# Mutating a minibinder against an OmpA-like domain

The target, from an OmpA-like domain-containing protein of a Bacteroidales bacterium: MDILTSNPNISIELSAHTDFVGNNQSNKVLSERRAQAVVDYLVSKGIARARLTSVGYGEEKPFVVDAVAAKKYPFLKENDILTEEFVSKLTPEQQEQANQINRRTEFRVLTTTYQ

The starting binder, 94 residues long: SEEDELELLAELEEEAADGDAEVDEEDEDVRFEVARVILQFRATREALRARGLPPGGVESAADLERAFRYAQPFPTPDPGEAARLRERLRRFRQ

The predicted pose of the binder on its target:
Amino acid sequence: MDILTSNPNISIELSAHTDFVGNNQSNKVLSERRAQAVVDYLVSKGIARARLTSVGYGEEKPFVVDAVAAKKYPFLKENDILTEEFVSKLTPEQQEQANQINRRTEFRVLTTTYQ
Amino acid sequence: SEEDELELLAELEEEAADGDAEVDEEDEDVRFEVARVILQFRATREALRARGLPPGGVESAADLERAFRYAQPFPTPDPGEAARLRERLRRFRQ
Repeated sequence: MDILTSNPNISIELSAHTDFVGNNQSNKVLSERRAQAVVDYLVSKGIARARLTSVGYGEEKPFVVDAVAAKKYPFLKENDILTEEFVSKLTPEQQEQANQINRRTEFRVLTTTYQ
Repeated sequence: SEEDELELLAELEEEAADGDAEVDEEDEDVRFEVARVILQFRATREALRARGLPPGGVESAADLERAFRYAQPFPTPDPGEAARLRERLRRFRQ
């Protein structure tokens, strides 16, 4: 049983994000396909379509480091923003880690009163 | 884990086998990402359960969002890594 089944009154937005490899428009299309595919899968498993919104941001919303991430990644500080410029100044190993952080899916709760 | 990922991919492939969907490399990459995200959903549930938080409720929205954000079982693979994992799935199912 997943969290959507356990929380039947929430609706959510699933957002997919890429790193900066490739061009901006291709990354936006890819991220939208990824987010939509997750939504399609969840609907196929019985989650009401109206509870789910997909959005692909491509590289447009780079990760903003919070306290948890700063603790996990010693080369990052809280409130760092993993923009292309920021990432370009890192060592090659750190760049791959930052790229992995930016290649992510998040969700945001849109409502808690779905019926 | 890689075994959880392979199991989820096997479930997705079984569901697709009854359809008429064509599969190419880009579609395989997207399916692989779906599997990773579904594992992220499962890991989120387990993280909340381990903390003793009840499922649901308005007061838990921020907890759900944060738990999901940090419940990534593995990073999103690049295309080469995804191809290797798909090949391992074929062997695993034999």

In the starting model, binder helix 2 lies along the target helix carrying Arg33, Arg34 and Tyr41, and reaches a hydrophobic patch around target Ile3, Leu4 and Phe107. Binder helix 3 follows the target strand from Thr105 to Val109. All structures and outcomes here come from computation, not from experiment.

Mutations are always in the binder, and each trial builds on the incumbent, the best design so far.

## Trial 1: G57R+E65Q

Binder Gly57, in a loop, has no stable contact. Binder Glu65 rests against target Phe107, Arg108 and Val109, hydrogen-bonding to the Val109 backbone. The pair is predicted to stabilize the complex, and this variant becomes the incumbent.

The binder shifts, its Arg57 grazes target Asn7, and its Gln65 bonds to the backbone of both target Phe107 and Val109. An amide can donate as well as accept hydrogen bonds, which probably suits a strand edge, though neither mutation is tested alone.

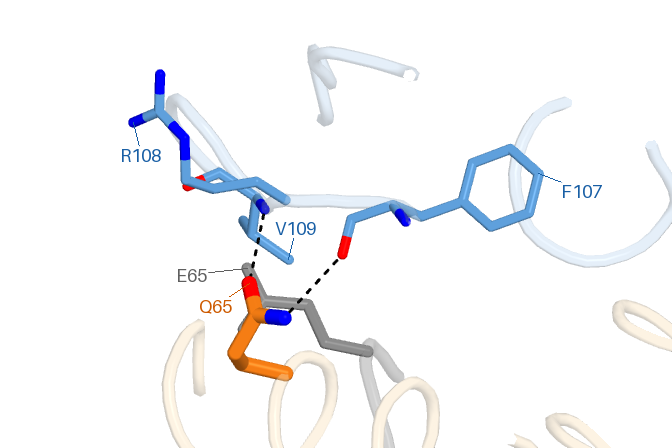
E65Q, with the old side chain gray, the new one orange, and target Phe107, Arg108 and Val109 blue. The close-ups each come from a single predicted structure, whose polar contacts are dashed; the text follows the consensus of the predictions, so the two can differ.

## Trial 2: E33L+I38V+A61R

Binder Glu33 leans on target Arg34 and hydrogen-bonds to Thr105. Binder Ile38 meets target Tyr41, and binder Ala61 skims target Val109 and Thr112. This variant is predicted to bind worse and is dropped.

Leucine cannot keep the hydrogen bond, valine hardly reaches the tyrosine, and the new arginine sits near the like charge of target Arg108. Any of these could contribute.

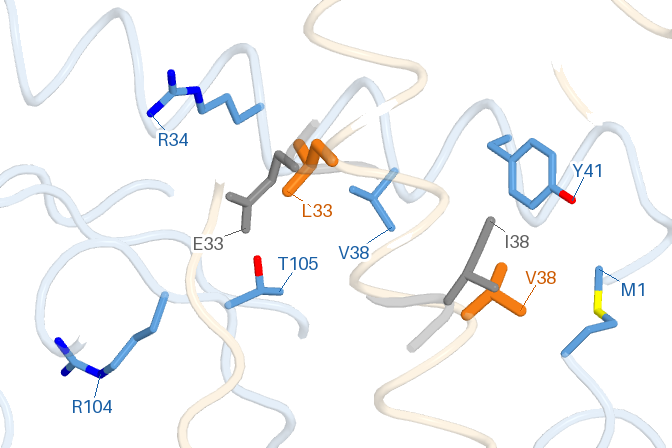
E33L+I38V beside target Arg34, Val38, Tyr41 and Thr105.

## Trial 3: R45W+Q72S

Binder Arg45 forms a salt bridge with target Asp2, while binder Gln72 bonds to the target's Thr105 backbone and touches Glu106. The mutations are predicted to destabilize the complex greatly, so the incumbent stays.

Tryptophan lies against target Asp2, Ile3 and Ser6, and serine finds no lasting partner. The added bulk apparently fails to repay the lost polar interactions.

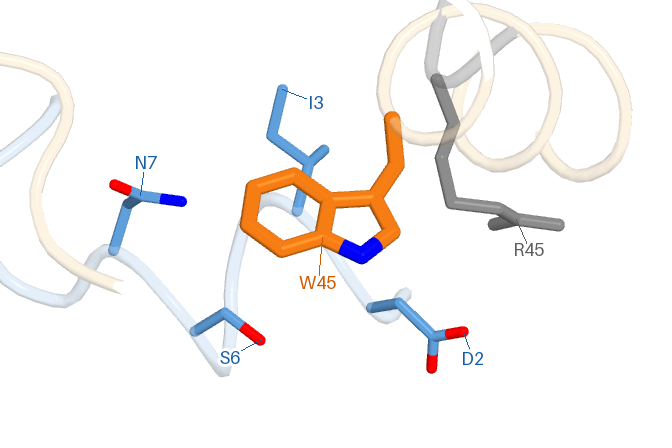
R45W with target Asp2, Ile3, Ser6 and Asn7.

## Trial 4: E33D+S60Q

Binder Glu33 spans target Arg34 and Thr105, and binder Ser60 just reaches target Thr112. Predicted binding is worse, and neither mutation is kept.

The glutamine makes no stable contact. The aspartate forms a salt bridge with target Arg34 but gives up Thr105, and binder Asp29 loses its own bridge to that arginine. The shorter acid may simply lack the reach.

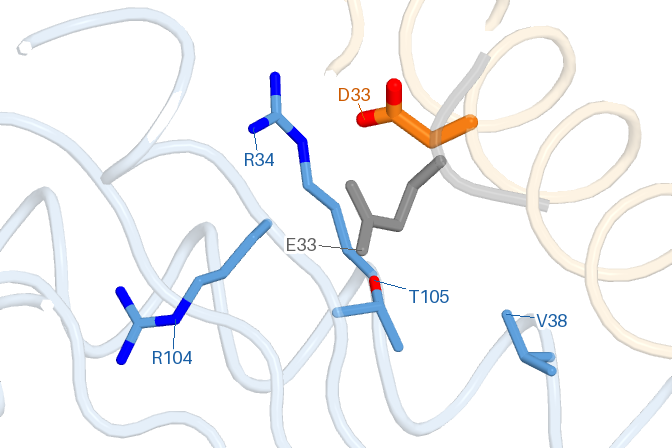
E33D near target Arg34 and Thr105.

## Trial 5: F41L+V58F+F68R

Binder Phe41 nestles among target Ile3, Leu4 and Phe107. Binder Val58 contacts target Asn7 and Ile10, and binder Phe68 covers target Phe107 and Val109. The triple mutant is predicted to bind far worse and is discarded.

In a shifted pose, leucine still occupies the patch, but binder Phe58 loses target Ile10 and a backbone hydrogen bond to Asn7. Binder Arg68 bonds to the target's Phe107 backbone and leaves Val109. Putting charge on this hydrophobic surface is one plausible cost.

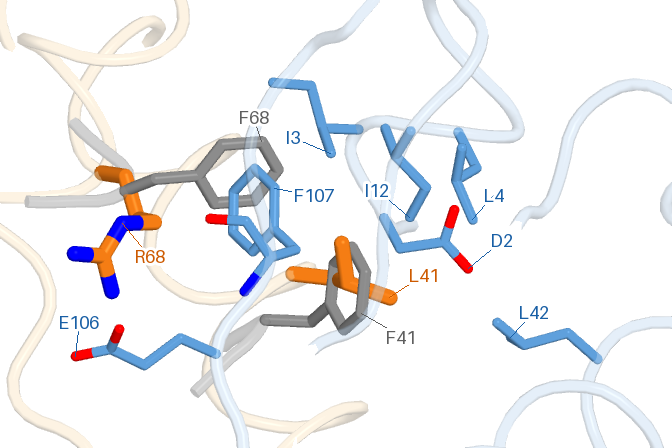
F41L+F68R among target Ile3, Leu4, Leu42 and Phe107.

## Trial 6: R36Y+A61I

Binder Arg36 sits near the like charges of target Arg34 and Arg103, and binder Ala61 brushes target Val109 and Thr112. A large destabilization is predicted, leaving the incumbent in place.

Tyrosine makes no lasting contact, while isoleucine settles against target Val109. Neither looks harmful locally, so these contacts do not explain the result, although binder Asp29 and Gln40 lose interactions elsewhere.

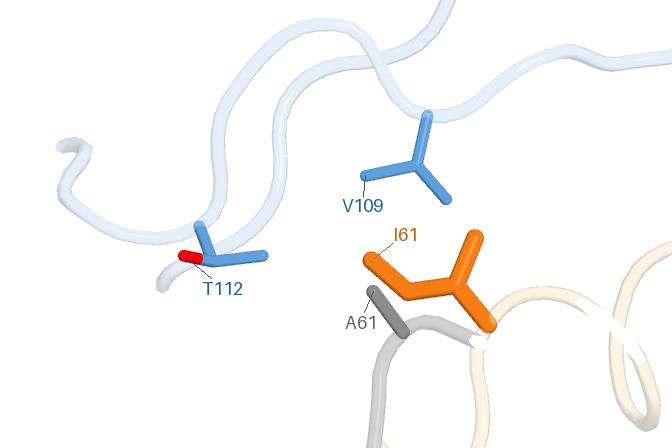
A61I by target Val109 and Thr112, with the old binder laid onto the new pose.

## Trial 7: V30L+G56S+T76A

Binder Val30 touches target Arg33 and Ala37. Binder Gly56 grazes target Ser6 and Asn7, and the backbone of binder Thr76 bonds to target Gln100. This variant is predicted to bind better, and all three mutations pass into the incumbent.

Leucine keeps valine's partners and adds target Arg34, while both new loop residues make only glancing contact. Fuller packing along the arginines' aliphatic stems is a likely benefit, but the leucine's share is not isolated.

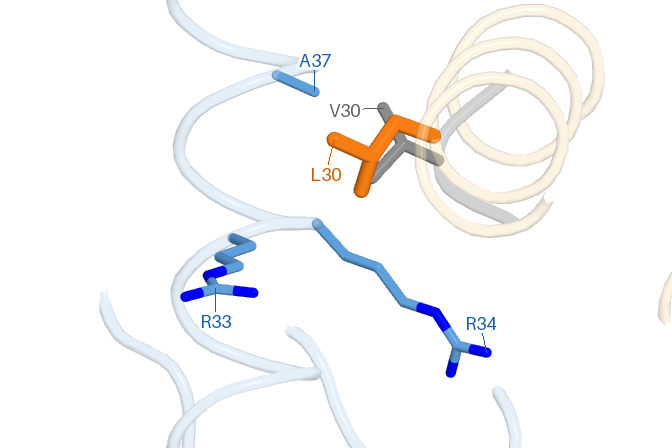
V30L against target Arg33, Arg34 and Ala37.

## Trial 8: E33D+I38V+L89A

Binder Glu33 still engages target Arg34 and Thr105, binder Ile38 touches target Tyr41, and binder Leu89 lies off the interface. The combination is predicted to destabilize the complex and is set aside.

Aspartate again trades the hydrogen bond for a salt bridge to target Arg34, and binder Asp29 loses its bridge. Valine keeps the tyrosine contact. The alanine remains off the interface, so any effect from it is presumably indirect.

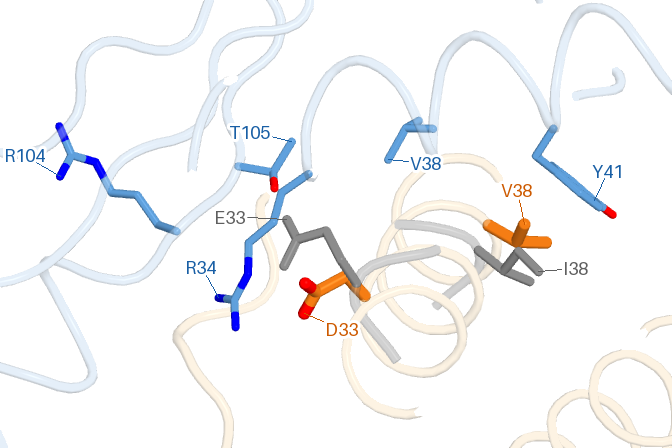
E33D+I38V with target Arg34, Tyr41 and Thr105.

## Trial 9: F41M+A47V+F68S

Binder Phe41 and Phe68 share target Phe107, the former also touching Ile3 and Leu4, the latter Val109. Binder Ala47 has no regular partner. Much worse binding is predicted, and the incumbent stands.

Methionine spreads across the patch, valine stays out of contact, and serine retains target Phe107 but loses Val109. Removing both rings probably leaves the strand poorly covered.

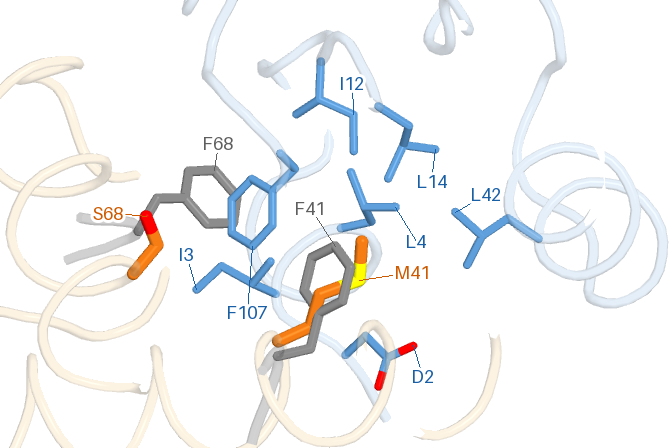
F41M+F68S amid target Asp2, Ile3, Leu4, Leu42 and Phe107.

## Trial 10: F41M+R45A

In this incumbent, binder Arg45 rests on target Ile3, which binder Phe41 also touches along with target Leu4 and Phe107. The double mutant is predicted to bind worse and is not kept.

Methionine holds only target Phe107, and alanine scarcely reaches target Asp2 and Ile3. A looser fit around the target's N-terminal helix is the likely cost.

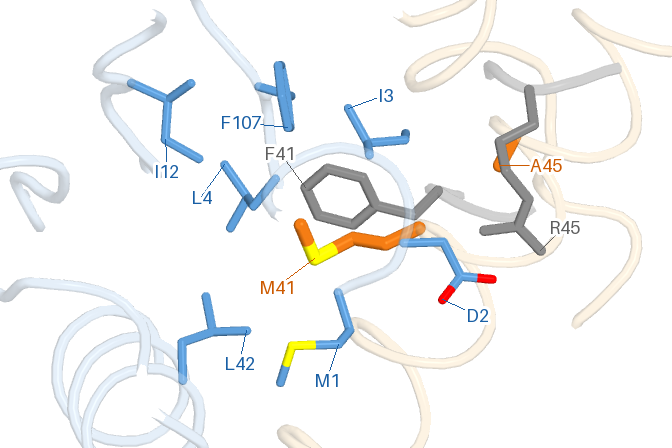
F41M+R45A near target Asp2, Ile3, Leu4 and Phe107.

## Trial 11: E33D+I38V

Binder Glu33, on target Arg34 and Thr105, and binder Ile38, on target Tyr41, each lose a carbon. Together they are predicted to destabilize the complex, so nothing is carried forward.

The pair thus needs no help from L89A to do harm. Valine still meets the tyrosine, and this time binder Asp29 keeps its salt bridge. The bond to target Thr105 disappears with every replacement of binder Glu33, making it the more consistent suspect.

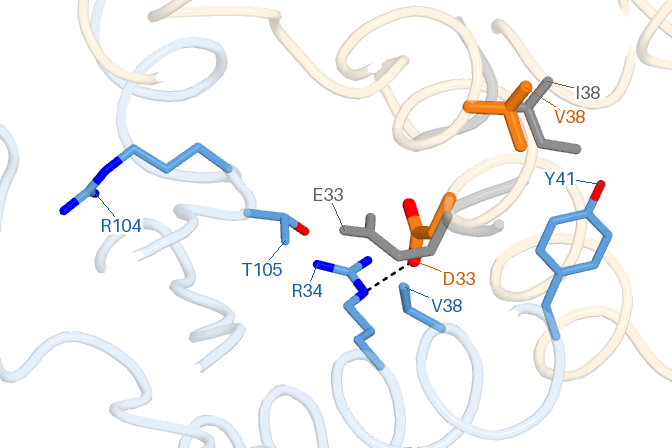
E33D+I38V alongside target Arg34, Val38, Tyr41 and Thr105.

## Trial 12: R36K+F41R

Binder Arg36 lies near target Arg103, and binder Phe41 occupies the hydrophobic patch. The prediction is for far worse binding, and the variant is dropped.

The binder moves, and lysine bonds to the target's Arg103 backbone. The new arginine abandons target Ile3, Leu4 and Phe107, forming a salt bridge with Asp2 and a hydrogen bond to Tyr41. These polar gains seem a poor exchange for buried aromatic surface.

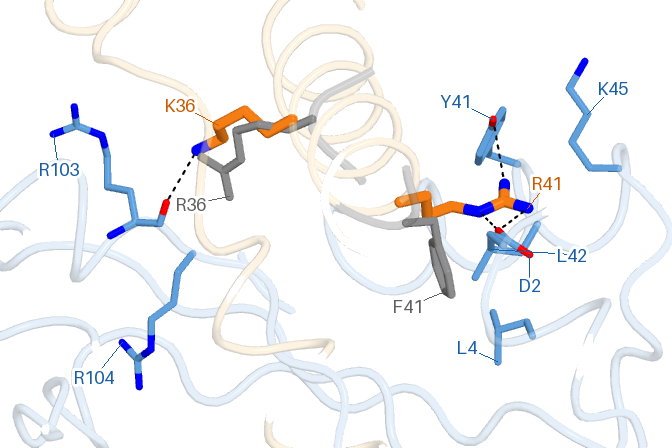
R36K+F41R with target Asp2, Tyr41, Leu42 and Arg103.

## Trial 13: I38V+F41M

Binder Ile38 touches target Tyr41, and a turn further along, binder Phe41 meets target Ile3, Leu4 and Phe107. These mutations are predicted to destabilize the complex, and the incumbent remains.

Valine keeps its partner, while methionine leaves target Ile3 and picks up Leu14 and Leu42. A flexible chain may fill the patch less well than a ring, though valine could share the blame.

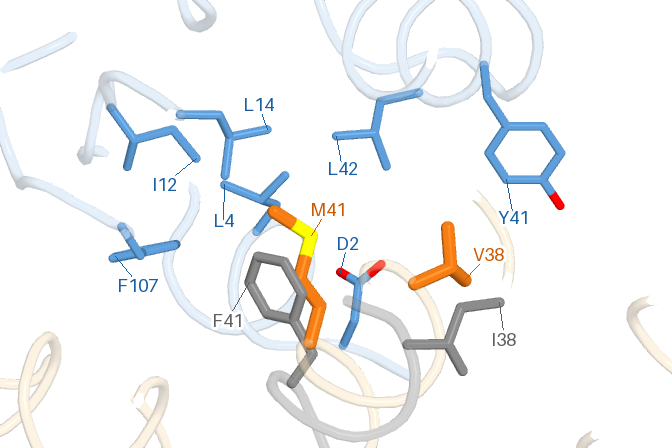
I38V+F41M among target Leu4, Leu14, Tyr41, Leu42 and Phe107.

## Trial 14: F41M+Q72E

Binder Phe41 sits in the same patch, while binder Gln72 now only skims target Lys72 and Arg104 through Glu106. The variant is predicted to bind worse and is discarded.

Glutamate makes no stable contact. Methionine touches target Ile3, Leu4, Leu14 and Leu42 but misses Phe107. Its partners differ in every trial containing it, which suggests that it has no single snug fit.

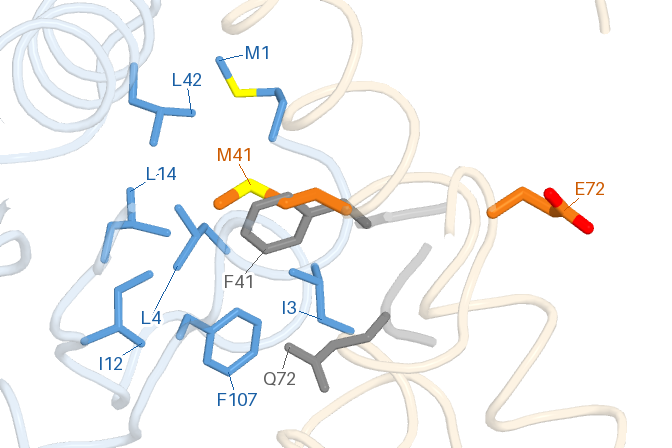
F41M+Q72E with target Ile3, Leu4, Leu14, Leu42 and Phe107.

## Trial 15: I38V+A47V+F68S

Binder Ile38 contacts target Tyr41, binder Ala47 has no steady partner, and binder Phe68 lies over target Phe107 and Val109. The set is predicted to destabilize the complex severely, and none of it is kept.

The valines leave their contacts unchanged, while serine again loses target Val109. As in trial 9, binder Val37 parts from target Phe107 and binder Gln40 from the target's Thr105 backbone. The missing ring is the likelier cause, but F68S is never separated from A47V.

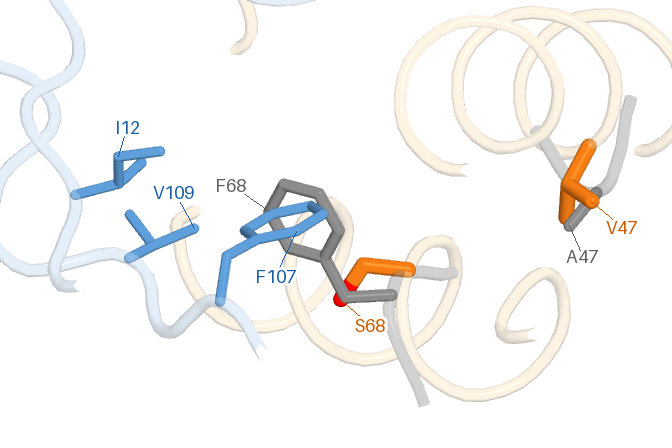
A47V+F68S with target Ile12, Phe107 and Val109.

## Trial 16: E7R+F41H+V58A

Binder Glu7 has no stable contact, binder Phe41 fills the patch, and binder Val58 engages target Asn7 and Ile10. Predicted binding is far worse, so the incumbent is retained.

The binder cannot be placed reliably, leaving no new contacts to interpret. Weakening two hydrophobic contacts at once is only a guess at the reason.

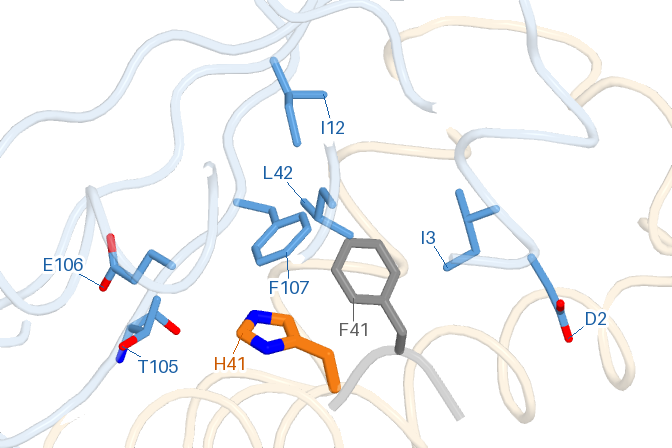
F41H with target Ile3, Ile12, Leu42 and Phe107.

## The resulting design

The best design comes from trial 7 and carries V30L+G56S+G57R+E65Q+T76A. It is predicted to bind better than the start, with a confidently modelled interface.

Its sequence: SEEDELELLAELEEEAADGDAEVDEEDEDLRFEVARVILQFRATREALRARGLPPSRVESAADLQRAFRYAQPFPAPDPGEAARLRERLRRFRQ

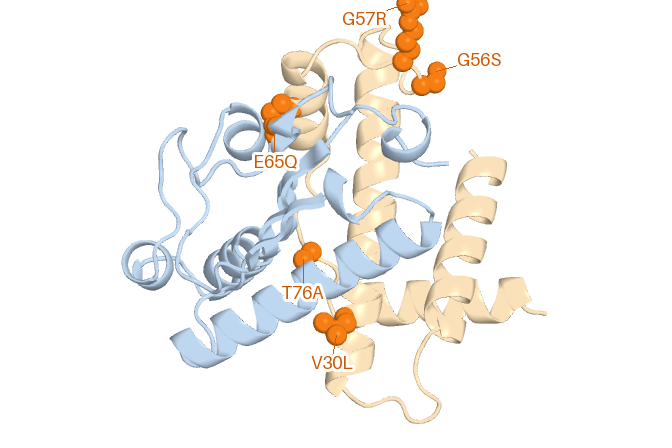
The whole final complex, with the target pale blue, the binder pale orange, and side chains that differ from the start as orange spheres.

## What this target wants

The predictions favor an aromatic centre, with binder Phe41 against target Ile3, Leu4 and Phe107, and binder Phe68 over target Phe107 and Val109. Around it they favor substantial aliphatic side chains: binder Leu30 along target Arg33, Arg34 and Ala37, binder Ile38 on target Tyr41, and binder Val58 by target Ile10.

The favored polar groups have the reach and chemistry to engage the target strand: binder Glu33 for target Thr105, and binder Gln65 for the backbone of target Phe107 and Val109.

The predictions argue against replacing either central phenylalanine, shortening binder Glu33 or Ile38, enlarging binder Ala61, or exchanging binder Arg36, Arg45 or Gln72. Because every trial combines mutations, each of these preferences is an inference, best supported at binder positions 33, 41 and 68, where different replacements point the same way.